The target is 7,8-dihydroneopterin aldolase from an unclassified Candidatus Omnitrophota bacterium.

Target sequence: MSDKLIITGLAVPCRIGVTEAEREKPQTVWIDLELAIDAEQAATHDDVRQAVDYSAVVETVSRYATARPFNLLETLAEDIASGVLALSSTTHLVLRVTKRALPSIDSASVEIARSREASG

Starting nanobody, numbered sequentially along the chain: EVQLVESGGGLVQAGGSLRLSCVASGITIKNDHMAWYRQPPGNERDWVATIRRSNTDYADSVKGRFTVSRDNAKNTLYLQMNSLEPEDTATYYCWDIPYNIWGQGTLVTVSS

The predicted pose of the binder on its target:
């Protein structure tokens, strides 16, 4: 299934960085998500209950991103991905987390792909 | 109904220890991403510790003194607090992040 819901440029205030000074004040982190969906299923009934509710996804992303300070973008990405997979109907996501890093570059990003694992 | 209930707070002398409990009902917390927060008198809530499955992380101010653990059989999250200092005085809350449910809190007072 190649259908996906795309959320782009979700800005979240995040305490992130390997030093305590970096984590002291929130930094804006940008979150991009691609979630596997079944667009035909949702469209047949015109019913949010049969679609991935992107507003619930945004709330989940924000909650996980602000739940604690993070040292690494990798950890932040893993926590967000786990939360979205646990709380939505999607079975697969691609997640990119971006922050402004150094004066010499525009930004740094970590991108991961994760799938819902079978229970057990 | 989903509830988290903290207990184990109280008055303790500096250098002492306490173990806080957070008992969950209505959900199984085995794999949940959970956290402990504390709110010192007159201040905002501060992050204390997080557990994901078995991985744990701690605020710098409590590393080496506090330990988070989980007892799946009792559906309970614990916070073991050793070498307590007056600055640890706060109301302690547990938070189940997937369900976005907070407990009511348990007060810890550390006297000098």
């Amino acid at each position: 299934m190649s259908d996906k819901l795309i959320i782009t440029g979700l800005a979240v205030p995040c305490r992130i960085g390997v030093t305590e000074a970096e984590r002291e004040k929130p930094q804006t982190v940008w979150i991009d998500l691609e979630l596997a969906i079944d667009a035909e299923q949702a469209a047949t009934h015109d019913d949010v209950r049969q679609a991935v509710d992107y507003s619930a996804v945004v709330e989940t992303v924000s909650r996980y991103a602000t739940a604690r300070p993070f040292n690494l973008l990798e950890t932040l990405a893993e926590d967000i991905a786990s939360g979205v997979l646990a709380l939505s109907s999607t079975t697969h996501l691609v997640l990119r987390v971006t922050k402004r890093a150094l004066p010499s570059i525009d930004s740094a990003s970590v991108e991961i792909a994760r799938s819902r694992e079978a229970s057990g | 109904e989903v509830q988290l209930v903290e207990s184990g707070g109280g008055l303790v002398q500096a250098g002492g220890s306490l173990r806080l409990s957070c008992v969950a009902s209505g959900i199984t917390i085995k794999n949940d991403h959970m956290a402990w927060y504390r709110q010192p008198p007159g201040n905002e809530r501060d992050w204390v510790a997080t557990i994901r499955r078995s991985n744990t992380d701690y605020a710098d101010s409590v590393k080496g003194r506090f330990t988070v653990s989980r007892d799946n059989a009792k559906n309970t999250l614990y916070l073991q607090m050793n070498s307590l200092e007056p600055e640890d005085t706060a109301t302690y809350y547990c938070w189940d992040i997937p369900y976005n449910i907070w407990g009511q809190g348990t007060l810890v007072t550390v006297s000098s």

All structures and binding outcomes described here come from computation, not measurement.

The first candidate changes the nanobody's His33 to Asn in CDR1 and Ile97 to Val in CDR3, a pair predicted to be very harmful. In the starting design, His33 rests against target Tyr64 and Asp79. Ile97 packs against target Arg63 and Tyr64, and its backbone hydrogen-bonds to Arg63. Both replacements are smaller and may cover this helical surface less well, but the candidate has no reliable pose to confirm it. The starting sequence remains the working design.

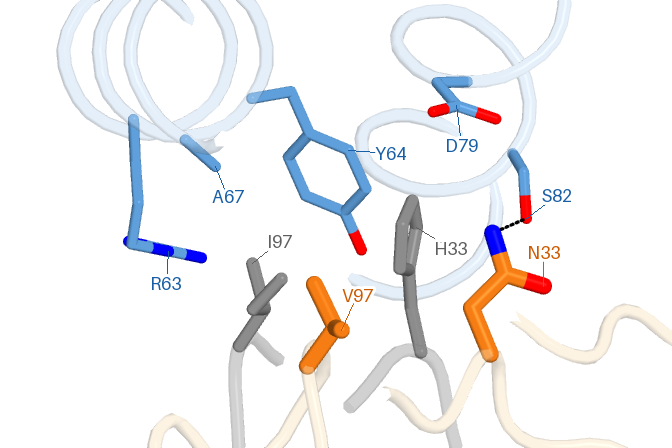
His33 to Asn and Ile97 to Val, with old side chains gray, new ones orange, and target residues including Arg63, Tyr64 and Asp79 blue. Throughout, dashed lines are the polar contacts of just the one model drawn; a bond that most other predictions lack is treated as absent in the text.

Changing Arg52 to Glu and Asp57 to Ser, both in CDR2, is predicted to be harmful. The original residues form salt bridges, Arg52 with target Asp79 and Asp57 with target Arg68. No dependable pose emerges, though a plausible difficulty is that Glu52 brings negative charge toward Asp79.

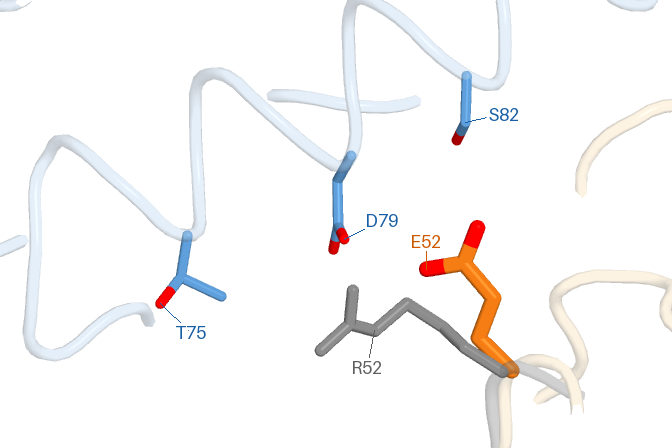
Arg52 to Glu, laid onto the earlier pose near target Thr75, Asp79 and Ser82.

Thr50 to Asp in CDR2, together with Ile97 to Phe, is predicted to be strongly harmful. Thr50 only grazes target Arg68. An aspartate might pair with that arginine, but it is costly to shield from water, and a rigid phenyl ring may not fit where Ile97 sits. With the binding mode uncertain, neither explanation can be singled out.

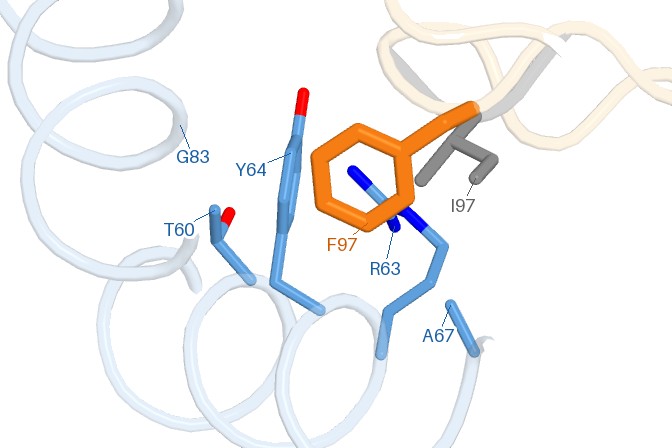
Ile97 to Phe, overlaid on the earlier pose beside target Arg63, Tyr64 and Ala67.

The next candidate carries His33 to Leu and, in CDR3, Asn100 to Ser. The combination is predicted to be very harmful and yields no trustworthy complex. Leucine has no polar atoms to offer target Asp79, while serine may be too short to lie against target Arg63 as Asn100 does.

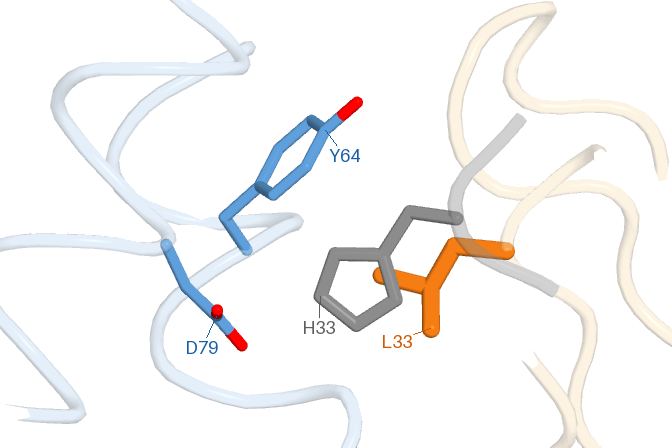
His33 to Leu, with target Tyr64 and Asp79.

In CDR3, Trp95 to Gln with Pro98 to Trp is also predicted to be very harmful. Trp95 lays its broad ring against target Arg63 and Ala67, whereas Pro98 just brushes target Arg63, Tyr64 and Leu87. The candidate cannot be placed with confidence, perhaps because it removes bulk from an established contact and adds it where room is limited.

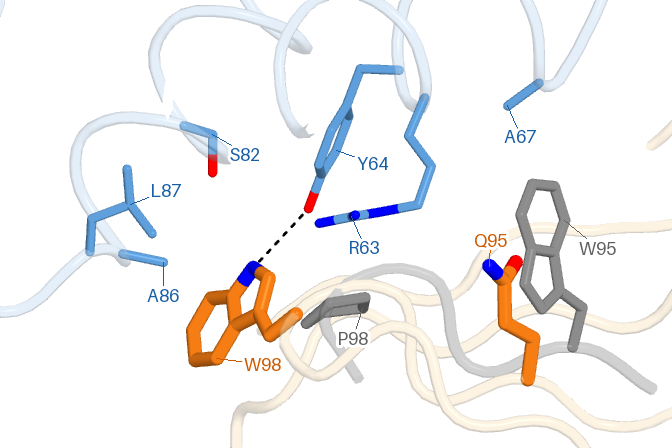
Trp95 to Gln and Pro98 to Trp, with target residues including Arg63, Tyr64, Ala67 and Leu87.

Pairing His33 to Val with Thr50 to Tyr is predicted to be harmless, with no clear gain. Val33 keeps the contact with target Tyr64 but not with Asp79. Tyr50 lies against target Arg68 and hydrogen-bonds to Asp79, while the nanobody's Asp57 stops packing against Arg68. The gains and losses may cancel, and the working design is unchanged. Histidine is evidently not indispensable at position 33, at least alongside Tyr50.

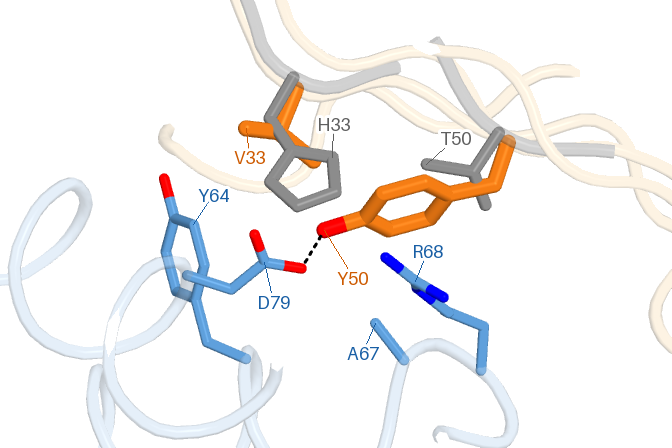
His33 to Val and Thr50 to Tyr, with target Tyr64, Ala67, Arg68 and Asp79.

Thr50 to Pro combined with Ile97 to Trp is predicted to be severely harmful, and no reliable pose is found. Proline removes a backbone hydrogen-bond donor and could distort the strand at the start of CDR2. Tryptophan may crowd target Arg63 and Tyr64, where isoleucine fits.

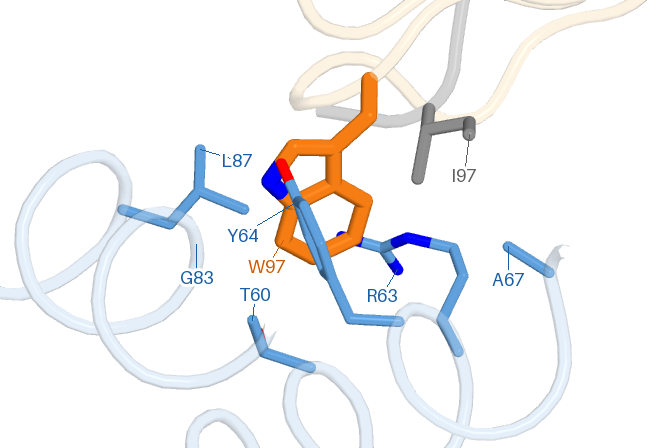
Ile97 to Trp, superimposed on the earlier pose near target Arg63, Tyr64, Ala67 and Leu87.

A candidate with Thr50 to Asp and Ile97 to Gln is likewise predicted to be very harmful. Its placement is unresolved, but glutamine would put a polar amide where a hydrocarbon side chain packs against the target helix. Val, Phe, Trp and Gln at position 97 have all accompanied large losses, which suggests a preference for isoleucine, although each came with a second substitution.

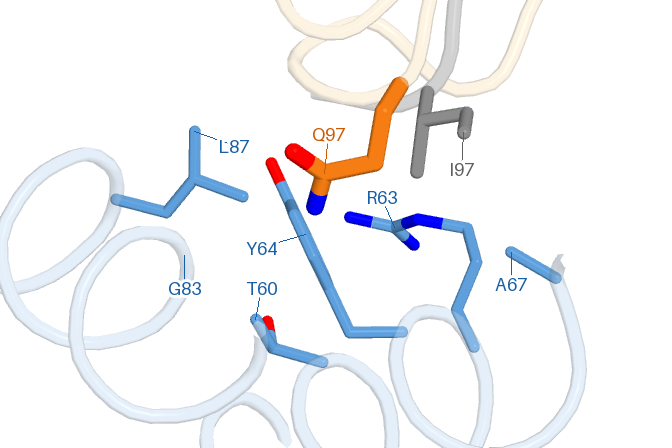
Ile97 to Gln, laid onto the earlier pose near target Arg63, Tyr64 and Ala67.

For Asp57 to Ala with Asn100 to Leu, the prediction is again very harmful. Alanine cannot form the salt bridge to target Arg68 and offers little packing in exchange. Leucine replaces a polar amide beside the charged target Arg63. Either could matter, and there is no credible pose to separate them.

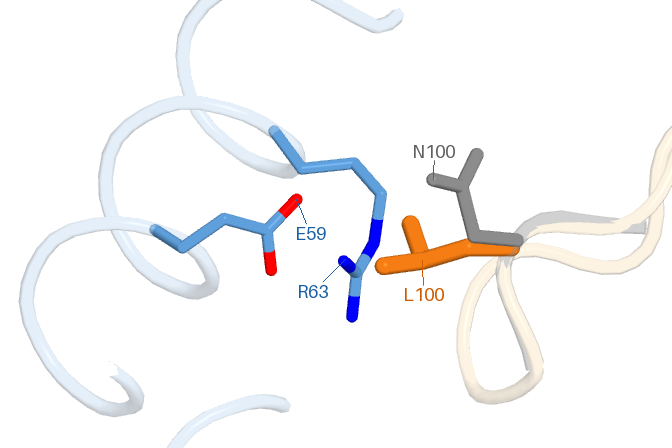
Asn100 to Leu, overlaid on the earlier pose with target Glu59 and Arg63.

Asp57 to Glu and Pro98 to Glu together are predicted to be harmless, leaving the working design as it is. Glu57 still packs against target Arg68, though without the salt bridge, and Glu98 only skims target Arg63, Tyr64 and Ala86. The nanobody's His33 also loses touch with target Asp79. Neither the ion pair at position 57 nor the proline at 98 appears essential.

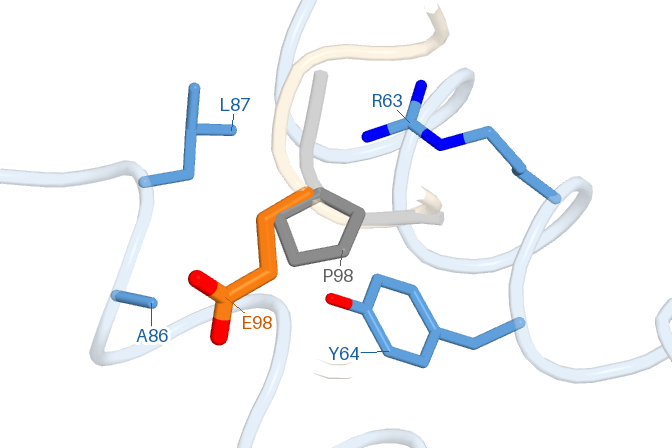
Pro98 to Glu, with target Arg63, Tyr64, Ala86 and Leu87.

Combining Thr50 to Asp with Pro98 to Tyr is predicted to be harmful. The light contacts of Thr50 with target Arg68, and of Pro98 around target Tyr64, give way to an uncertain binding mode. Every candidate with Asp50 has fared poorly, as have both with an aromatic residue at 98, so either substitution could be responsible.

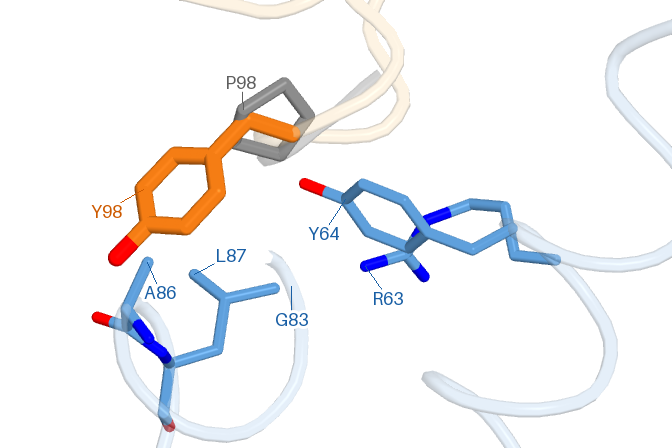
Pro98 to Tyr, superimposed on the earlier pose near target Arg63, Tyr64, Ala86 and Leu87.

Asp57 to Tyr with Pro98 to Thr is predicted to be helpful. Tyr57 gives up the salt bridge but spreads its ring across target Arg68 and Thr75. Thr98 hydrogen-bonds to target Tyr64 and, through its backbone, to Arg63; unlike proline, it has a backbone NH to donate. Nearby, the nanobody's Tyr99 gains contact with target Leu87, while Ile97 no longer packs against Arg63. Broader packing and new hydrogen bonds may both contribute, and this candidate becomes the working design.

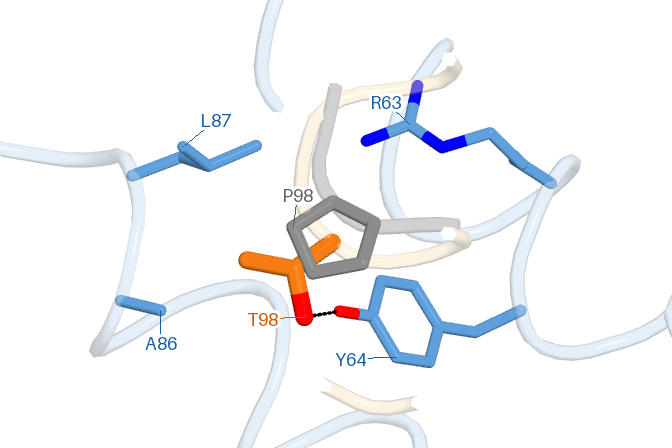
Pro98 to Thr, with target Arg63, Tyr64, Ala86 and Leu87.

On that background, Asp32 to Asn in CDR1 and Arg52 to Gly are predicted to be very helpful. Position 32 has no steady contact with the target before or after, and Gly52 abandons the salt bridge to target Asp79 without replacing it, so the contacts do not explain the gain. Glycine might relieve strain in CDR2, or removing the charge at 32 might suit the acidic target surface around Asp79. Both substitutions join the working design.

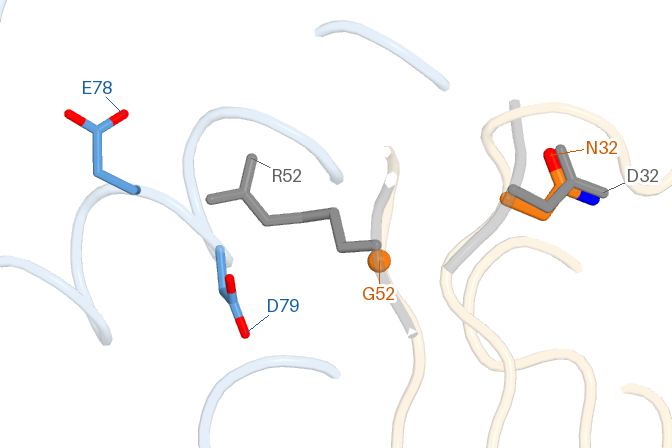
Asp32 to Asn and Arg52 to Gly, with target Glu78 and Asp79.

Changing Gly52 to His and its CDR2 neighbor Arg53 to Lys is predicted to be harmless but brings no advantage, so neither is kept. His52 makes only glancing contact with target Ser82, and Lys53 preserves the salt bridge that Arg53 makes with target Glu117. Position 52 therefore seems not to require glycine's flexibility, and either basic residue appears to serve at 53.

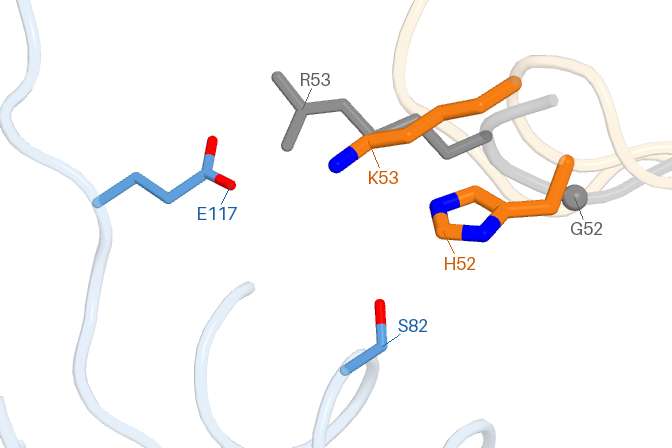
Gly52 to His and Arg53 to Lys, with target Ser82 and Glu117.

Thr50 to Ile with Tyr57 to Asn is predicted to be harmful. Ile50 adds target Ala67 to the Arg68 contact that Thr50 makes in the working design. Asn57 packs against and hydrogen-bonds to Arg68 but no longer reaches target Thr75. Elsewhere, the nanobody's Asp46 gains a salt bridge to target Arg15, Ile97 shifts its packing from target Ala67 to Arg63, and His33 leaves target Asp79. The new contacts may not make up for the lost tyrosine ring, and the candidate is set aside.

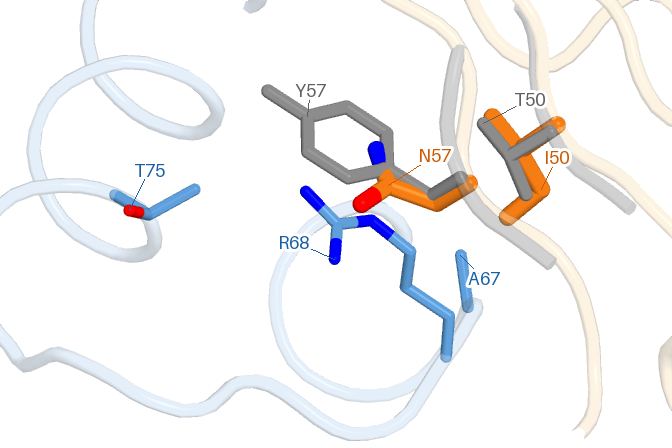
Thr50 to Ile and Tyr57 to Asn, with target Ala67, Arg68 and Thr75.

Arg53 to Val with Thr98 to Asp is predicted to be very harmful. Val53 loses the salt bridge to target Glu117. Asp98 retains threonine's hydrogen bonds to target Arg63 and Tyr64 and its packing against Leu87, but puts a charge beside that leucine, from which the nanobody's Tyr99 separates. His33 trades target Asp79 for packing against Ser82 and a hydrogen bond to Tyr64, and Ile97 regains its packing against Arg63. The missing ion pair is a likely cost, though the charge at 98 may share the responsibility.

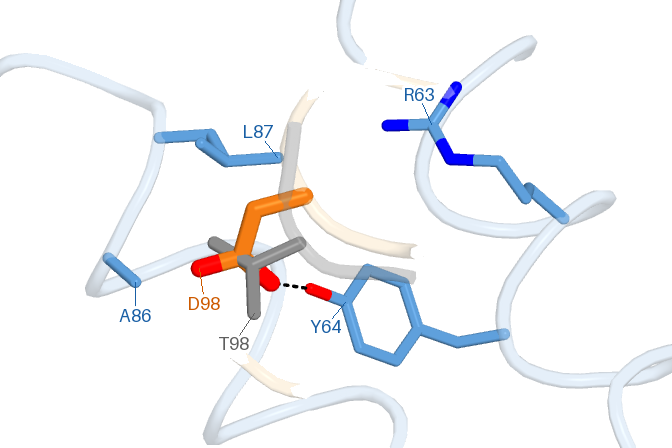
Thr98 to Asp, with target Arg63, Tyr64, Ala86 and Leu87.

The best design overall carries Asp32 to Asn, Arg52 to Gly, Asp57 to Tyr and Pro98 to Thr. It has a confidently modelled interface and is predicted to bind far better than the starting nanobody.

Final sequence: EVQLVESGGGLVQAGGSLRLSCVASGITIKNNHMAWYRQPPGNERDWVATIGRSNTYYADSVKGRFTVSRDNAKNTLYLQMNSLEPEDTATYYCWDITYNIWGQGTLVTVSS

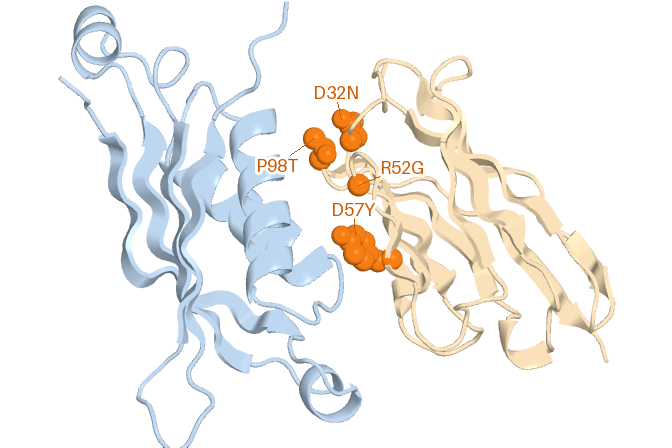
The final complex, with the target pale blue, the nanobody pale orange and the side chains that differ from the start as orange spheres.

Against this target, the predictions favor a CDR3 fitted closely to the helical patch of target Arg63, Tyr64, Ala67 and Leu87. The nanobody supplies a broad ring at Trp95, a branched hydrocarbon at Ile97, a small uncharged hydrogen-bonding residue at Thr98, aromatic packing at Tyr99 and a polar amide at Asn100. Beside them, His33 meets target Tyr64, Asp79 and Ser82. In CDR2, the predictions favor tyrosine at 57 across target Arg68 and Thr75, Thr50 against Arg68, and a positive charge at 53 for target Glu117. Position 52 needs no salt bridge, and glycine there does well together with Asn32. The framework residues Tyr37, Trp47 and Asp60, never varied, contact the backbone of target Ala67, the Arg68–Pro69 loop and Arg23, respectively, although Asp60 also lies near the like-charged target Glu20.

The predictions disfavor candidates that replace Trp95, Ile97 or Asn100, put an aromatic residue at 98, place Asp or Pro at 50 or Glu at 52, or remove the charge at 53. Because every substitution was made as part of a pair, these preferences are inferences about the individual positions.